Target, a cysteine-rich CPCC domain-containing protein from Planococcaceae: MHREKCQCCGYPTLKKRLYDEICMLCDWEDGSFSKYTPEKIDGGPNGDYSLKEARRNFEAHLTMYRKKPKSLNSTLLEKKRMLIKAYSSLSSEENNEEPESAKWERILKLEQSLLLEGWE

Starting nanobody (VHH): EVQLVESGGGVVQPGGSLRLSCAASGSSFRYRSMYWYRQAAGIERELIATISSNSSTNYVDSVKGRFTISRDNSENTMYLQMNSLRAEDTGLYYCAAGKSPSEGPPQYWGQGTLVTVSS

Predicted starting complex, target first:
């Protein structure tokens, strides 16, 4: 499985960098047309957020946004935490015995569960 | 289950303004194209405005310059600012969302909010 890390949350949620993919954990859009510094307001689909602020917000409430959205209920938070834990298993020495394909199979199921929560 | 809930409809005089809201439940709002449709009595529902996941907008000619679609991804909410309202804008206004993070016809619909423009 080939994935790239999101610049905001640091998890391998993107298939390619700089192709306007939106991270499913933090909502940051990874644009292909900007040179970016962490302090500079990104603009466009990321609004008035800088990457530095978006990272801080994700650390605080698992989203890029200044205020925790009401839609980010306890069910969604738990699904994000499970997915984060699953991504973390990719680098853990404790999980050397589990095949990488099995780790990714679990990750993909958790990604789908998160994406479809409240949508069919 | 998905819920799209419109609000902000009401009775207004010609030339007036209203702001409609559409609140979405669930995840993945950020990825979806969102739509406003309207339906006048005896007429098929018509698309009037779109906003893509990256906030690109499109409008039909009859509302262009008077209506503005926008979205607040942090609140899972889309808006329609309607200015310079006319009698022909009267109808049920529906919020709609595309299926999952792909383009395509709307798959999810709200129940509508009534806008009445009358003197």
């Amino acid at each position: 499985m080939h994935r790239e890390k999101c610049q905001c949350c640091g998890y391998p949620t993107l298939k390619k960098r700089l192709y306007d993919e939106i991270c499913m954990l933090c909502d940051w859009e990874d644009g292909s047309f900007s040179k970016y510094t962490p302090e500079k307001i990104d603009g466009g689909p990321n609004g008035d957020y800088s990457l530095k602020e978006a990272r801080r917000n994700f650390e605080a409430h698992l989203t890029m946004y200044r205020k925790k959205p009401k839609s980010l209920n306890s069910t969604l938070l738990e699904k994000k935490r499970m997915l984060i834990k699953a991504y973390s298993s990719l680098s853990s020495e404790e999980n050397n015995e589990e095949p990488e394909s099995a780790k990714w199979e679990r990750i993909l199921k958790l990604e789908q569960s998160l994406l479809l929560e409240g949508w069919e | 289950e998905v819920q799209l809930v419109e609000s902000g409809g009401g009775v207004v005089q010609p030339g007036g303004s209203l702001r409609l809201s559409c609140a979405a439940s669930g995840s993945s709002f950020r990825y979806r194209s969102m739509y406003w449709y309207r339906q006048a009595a005896g007429i098929e529902r018509e698309l009037i405005a779109t906003i893509s996941s990256n906030s690109s907008t499109n409008y039909v000619d009859s509302v262009k310059g008077r209506f503005t679609i926008s979205r607040d991804n942090s609140e899972n909410t889309m808006y329609l600012q309607m200015n310079s309202l006319r009698a022909e804008d009267t109808g049920l206004y529906y919020c709609a969302a595309g299926k999952s993070p792909s383009e395509g016809p709307p798959q999810y619909w709200g129940q509508g909010t009534l806008v009445t423009v009358s003197s």

The target site combined strand residues Ile22, Asp27 and Glu29, loop residues including Met24, Pro45, Tyr65 and Pro69 to Leu72, helical Leu76 and Lys80, and the C-terminal stretch from Leu114 to Glu120. The starting nanobody could not be placed on the target with confidence. All structures and outcomes were computed, and none was checked by experiment. Numbering is sequential along each chain, not by antibody convention, and every edit was in the binder.

Step 1 introduced Gly26Tyr in CDR1, where the glycine had no assignable contacts. The edit was a predicted loss for binding. The complex remained uncertain and offered no structural explanation.

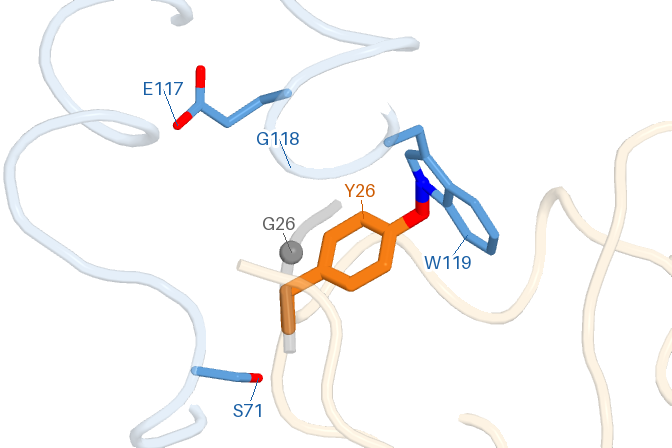
Gly26Tyr with target Ser71 and Glu117 to Trp119; close-ups show the old side chain in gray, the new one in orange and target residues in blue. These views use one predicted model apiece and draw its polar contacts as dashes; the description keeps to bonds found in a majority of the models.

Step 2 paired Arg32Tyr in CDR1 with Asn54Ser in CDR2, again without known partners for the old residues. On this prediction, the pair would make binding weaker. No reliable pose emerged, and the two effects could not be separated.

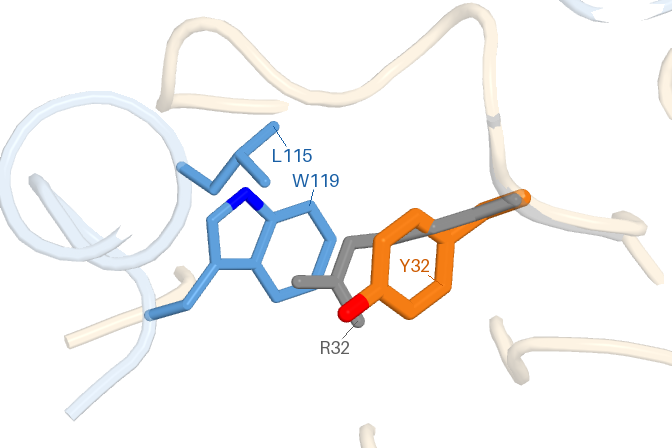
Arg32Tyr with target Leu115 and Trp119.

Step 3 combined Arg32Asn with Ser53Gly in CDR2, on the same unplaced nanobody. The computed verdict for binding was impairment. The edits removed a charge and added flexibility, but no dependable contacts tied either change to the result.

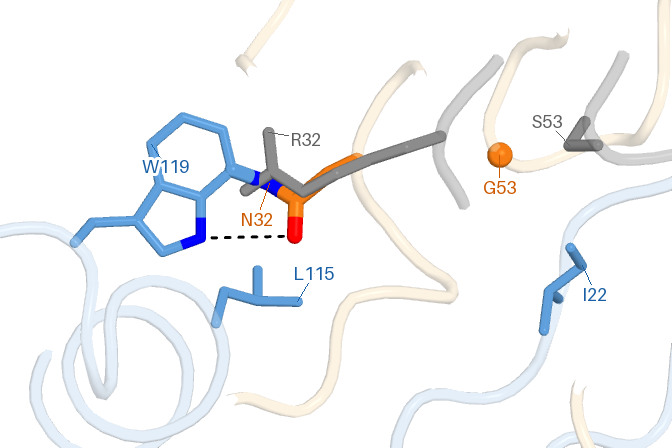
Arg32Asn and Ser53Gly with target Ile22, Leu115 and Trp119.

Step 4 made Ser27Arg in CDR1, replacing a small residue of undetermined contacts with a long, charged one. Predicted affinity for the target worsened. The binding mode stayed unresolved, and the starting design remained the current lead.

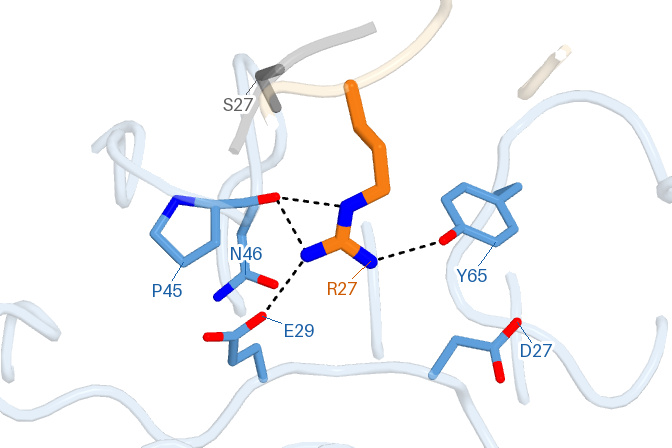
Ser27Arg, with the old binder laid onto the new pose, beside target Asp27, Glu29, Pro45, Asn46 and Tyr65.

Step 5 tested Asn54Ser alone, the asparagine's contacts being undefined. The edit was a predicted gain for binding and entered the current lead. A confident pose appeared, with Ser54 hydrogen-bonded to target Glu29. The short hydroxyl side chain probably suited this carboxylate, and the comparison implicated Arg32Tyr in the loss at step 2.

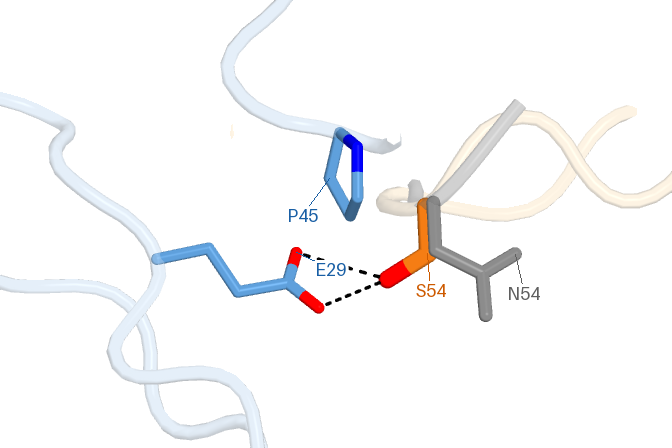
Asn54Ser with target Glu29 and Pro45.

Step 6 combined Ser28Ile and Tyr31Phe in CDR1. Ser28 had hydrogen-bonded to target Trp119 and the Leu115 backbone. Tyr31 had bonded to the target backbone from Ile22 to Met24 while resting against Ile22, Met24 and Leu115. On this prediction, binding would be much weaker. The pose became uncertain, possibly because both edits removed hydroxyl groups, although neither was tested alone.

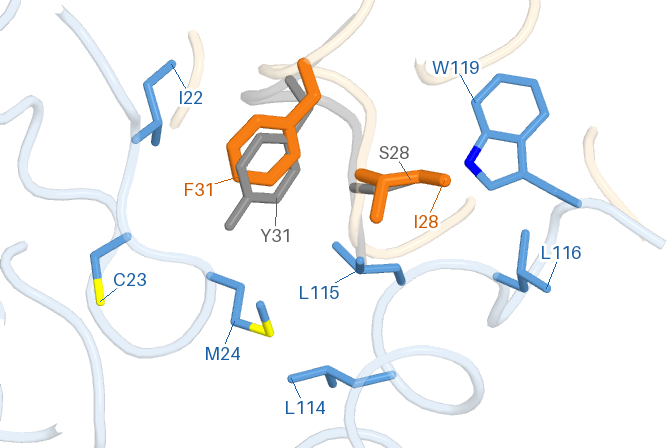
Tyr31Phe and Ser28Ile with target Ile22 to Met24, Leu114 to Leu116 and Trp119.

Step 7 replaced the same tyrosine, lying against target Ile22, Met24 and Leu115, through Tyr31Arg. The computed verdict for binding was improvement, and the edit was kept. Arg31 retained that packing and the bond to the Ile22 backbone. Binder Gln3 and Ser27 engaged target Trp119 as binder Val2 and Ala24 withdrew, and binder Arg30 bonded to the target Pro45 backbone. The benefit may have come from this wider adjustment.

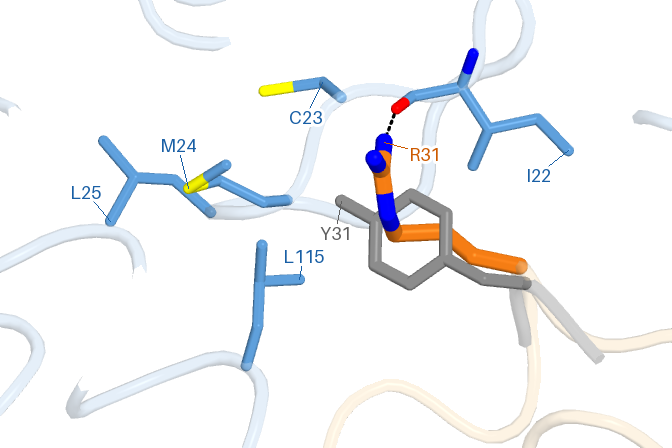
Tyr31Arg with target Ile22 to Leu25 and Leu115.

Step 8 applied Gly26Tyr to the current lead, whose glycine only grazed target Glu117, Gly118 and Trp119. Predicted affinity worsened sharply. The binder could no longer be placed reliably, suggesting that the loop, in this background, did not accommodate the ring.

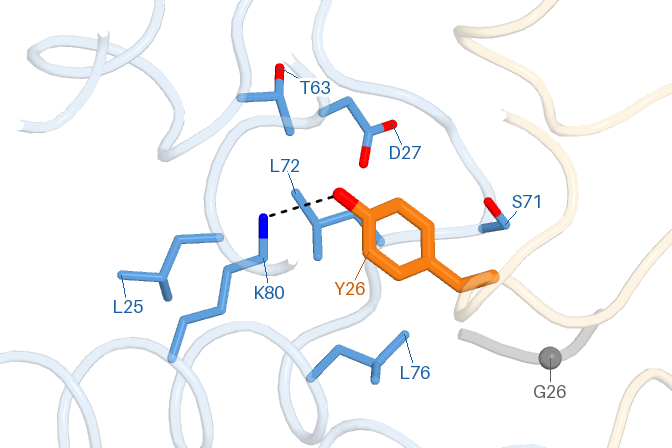
Gly26Tyr with target residues including Ser71, Leu72, Leu76 and Lys80.

Step 9 joined Gly26Asp, at that lightly engaged glycine, with Tyr108Leu in CDR3, where the tyrosine had rested on target Trp119. The pair was a large predicted loss for binding and left no dependable pose. A carboxylate near target Glu117 or the loss of aromatic packing could have been responsible.

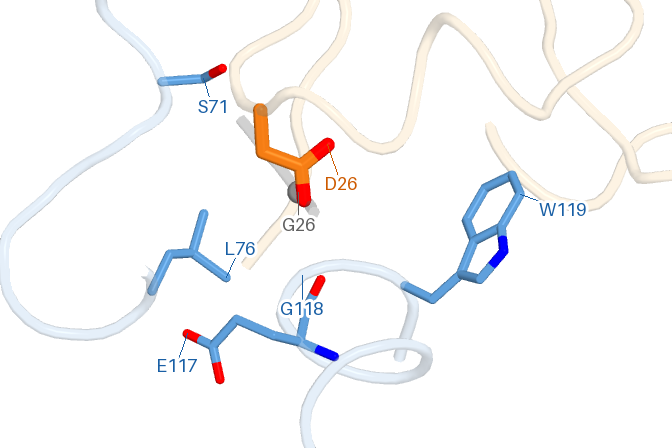
Gly26Asp with target Ser71, Leu76 and Glu117 to Trp119.

Step 10 made Arg30Asn in CDR1. The arginine had formed a salt bridge with target Glu29, lain against Ile22 and Asp27, and bonded to the Asp27 and Pro45 backbones. On this prediction, the edit would make binding far weaker. The pose lost definition, probably because asparagine lacked the reach and positive charge suited to this acidic patch.

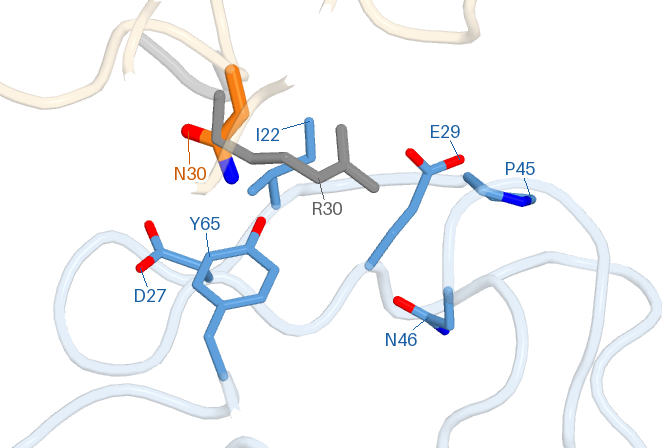
Arg30Asn with target residues including Ile22, Asp27, Glu29 and Pro45.

Step 11 combined Arg31Tyr with Glu103Leu in CDR3. Arg31 had contacted target Ile22, Met24 and Leu115, whereas Glu103 had no persistent partner. The computed verdict for binding was severe impairment, with an uncertain pose. Because Tyr31 had supported a defined complex at step 5, Glu103Leu probably contributed, for reasons the contacts did not reveal.

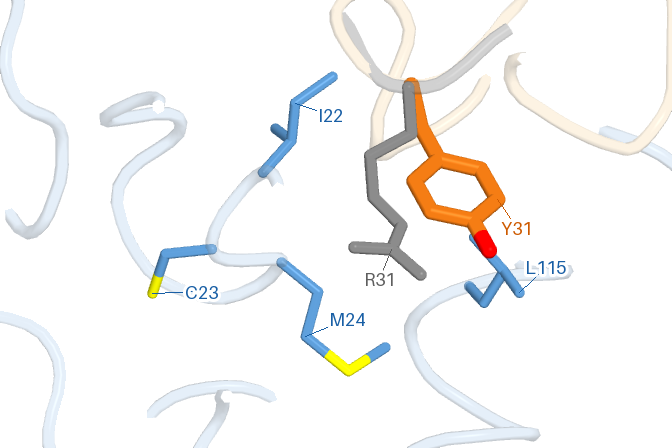
Arg31Tyr with target Ile22 to Met24 and Leu115.

Step 12 paired Gly26Trp with Arg32Leu. Gly26 had skimmed the target's C-terminal stretch, while Arg32 had bonded to the Leu115 backbone and leaned on Trp119 there. Predicted affinity worsened greatly. Trp26 met target Gly118 and Trp119, and Leu32 kept only the packing, but binder Gln3, Leu4 and Ser27 lost contacts with Trp119. The added bulk may have displaced them, though neither edit was isolated.

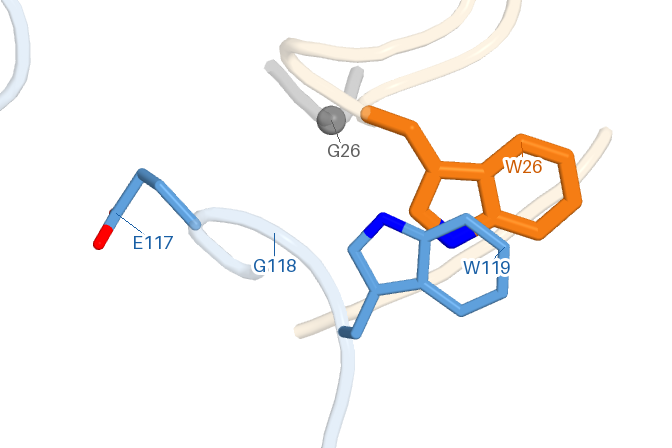
Gly26Trp with target Glu117, Gly118 and Trp119.

Step 13 made Arg31Val, shortening the side chain that lay on target Ile22, Met24 and Leu115. The edit was a large predicted loss for binding. Val31 held no lasting contact, the pose shifted, and binder Ser27 lost its bonds to the target Leu114 and Leu115 backbones. Valine was plausibly too short to reach the hydrophobic patch.

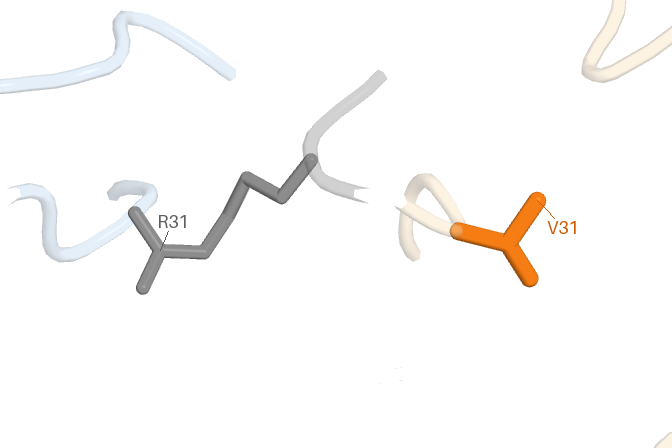
Arg31Val, with the old binder laid onto the new pose.

Step 14 combined Ser27Tyr with Arg31Ile. Ser27 had touched target Leu76 and hydrogen-bonded along the C-terminal stretch, while Arg31 had covered the target's Ile22 patch. On this prediction, binding would be much weaker. No trustworthy pose remained. Tyrosine may have crowded the serine's position, or isoleucine, β-branched like valine, may have fitted poorly.

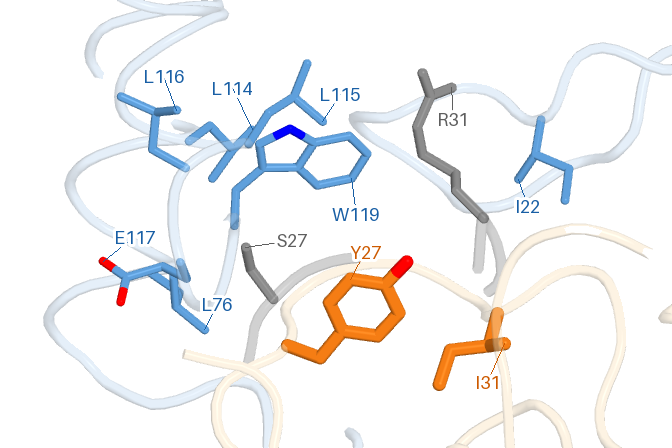
Ser27Tyr and Arg31Ile with target Ile22, Leu76, Leu114 to Glu117 and Trp119.

Step 15 introduced Tyr108Asn, removing a ring that lay against target Trp119. The computed verdict for binding was essentially no change, and the current lead kept tyrosine. Asn108 still touched Trp119 and added a hydrogen bond to its backbone, perhaps offsetting the smaller surface.

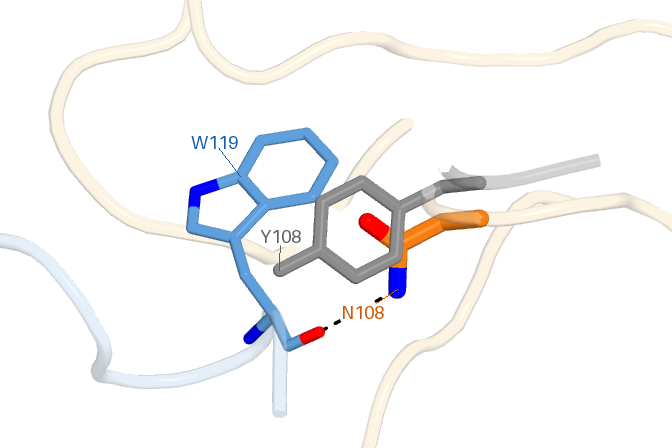
Tyr108Asn with target Trp119.

Step 16 paired Arg31Leu with Pro101Ser in CDR3. Arg31 had engaged target Ile22, Met24 and Leu115, and Pro101 had no consistent contact. Predicted affinity improved, and both edits were carried forward. Leu31 lay against target Ile22 and Met24 without the arginine's hydrogen bond, while Ser101 remained unengaged. Binder Ala24 and Tyr108 reached target Trp119 and Glu120, respectively, although binder Ser27 lost some bonds. Leucine plausibly suited the nonpolar patch, but an indirect contribution from Ser101 could not be excluded.

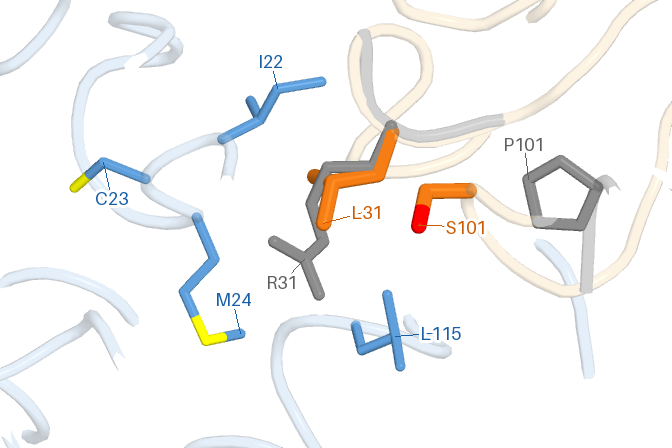
Arg31Leu and Pro101Ser with target Ile22 to Met24 and Leu115.

Step 17 combined Gly26Tyr with Ser53Arg. Gly26 had only brushed target Glu117 to Trp119, as Ser53 had target Ile22 and Glu29. The pair was a predicted gain for binding and joined the current lead. Tyr26 settled among target Pro69, Ser71, Leu72, Leu76 and Lys80, hydrogen-bonding to the lysine. Arg53 rested on target Ile22, and binder Ser25 engaged target Gly118 and Trp119. Since Gly26Tyr alone had been unfavorable at steps 1 and 8, its fit probably depended on Arg53, the step 16 edits, or both.

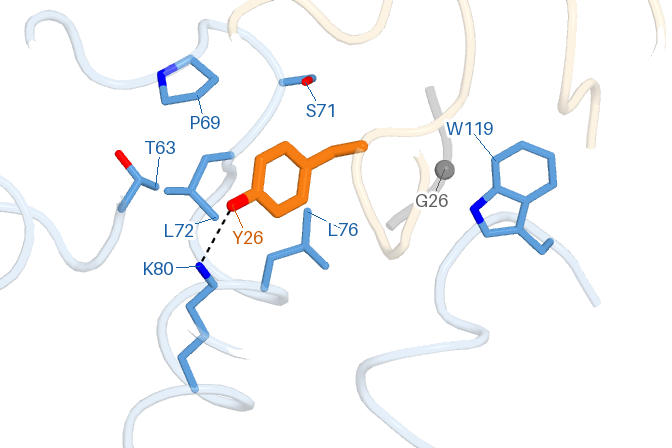
Gly26Tyr with target residues including Pro69, Ser71, Leu72, Leu76 and Lys80.

Step 18 joined Ser28Asp with Ala97Lys in CDR3. Ser28 had bonded to the target Leu115 backbone, and Ala97 had sat against target Trp119. On this prediction, the pair would make binding far weaker. The complex became ill-defined. Aspartate could have failed to replace the serine as a hydrogen-bond donor, or lysine could have crowded the tryptophan.

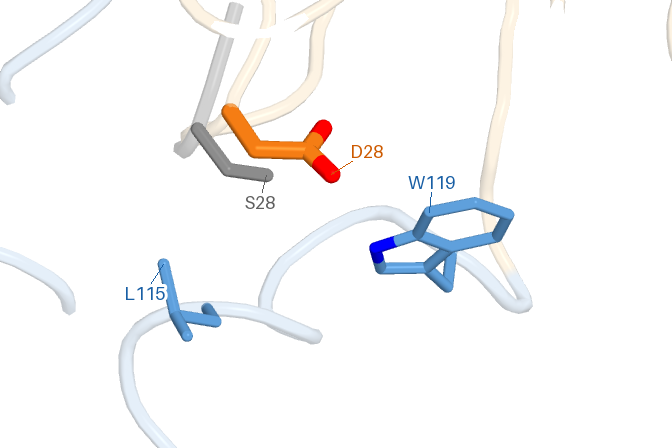
Ser28Asp with target Leu115 and Trp119.

Step 19 tested Arg32Tyr alone, at an arginine that flanked target Trp119. The computed verdict for binding was severe impairment. The pose was no longer reliable, suggesting, in agreement with step 2, that a rigid ring fitted poorly in place of the flexible chain.

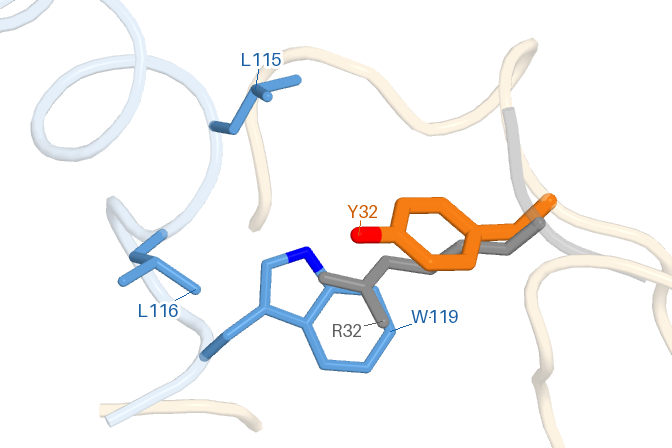
Arg32Tyr with target Leu115, Leu116 and Trp119.

The best design came from step 17 and was predicted to bind far better than the start, from which it differed by Gly26Tyr, Tyr31Leu, Ser53Arg, Asn54Ser and Pro101Ser.

Final nanobody: EVQLVESGGGVVQPGGSLRLSCAASYSSFRLRSMYWYRQAAGIERELIATISRSSSTNYVDSVKGRFTISRDNSENTMYLQMNSLRAEDTGLYYCAAGKSSSEGPPQYWGQGTLVTVSS

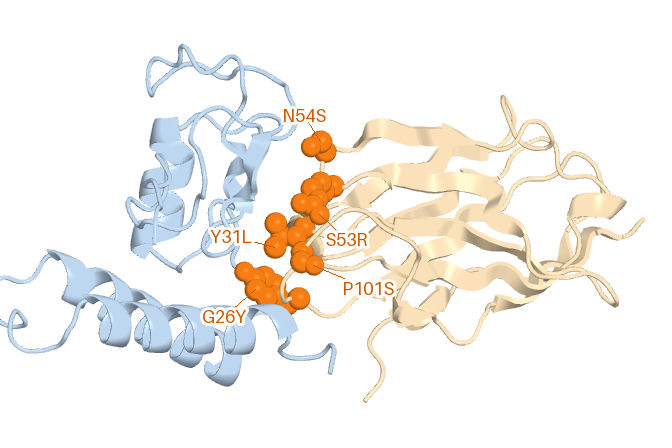
The final complex, with the target in pale blue, the binder in pale orange and side chains that differ from the start as orange spheres.

Overall, the predictions favored an interface led by CDR1. Small hydroxyl side chains at binder positions 27 and 28 bonded to the target Leu114 and Leu115 backbones. A long cationic residue at 30 and serine at 54 complemented target Glu29, while leucine at 31 and arginine at 53 covered target Ile22. Tyrosine at 26 reached the surface around target Leu76 and Lys80, but was favored only alongside binder Leu31, Arg53 and Ser101. Target Trp119 was surrounded by binder Gln3, Leu4, Ala24, Ser25, Arg32, Ala97 and Tyr108, with asparagine tolerated at 108. Binder framework residues Asn73, Ser74 and Asn76 added contacts at target Tyr65 and Ser71.

The predictions disfavored asparagine at binder position 30, valine at 31 and tyrosine at 32. Bulky residues at 27 also fared poorly, as did replacements of Ser28, Ala97 and Glu103, although these last were tested only in pairs.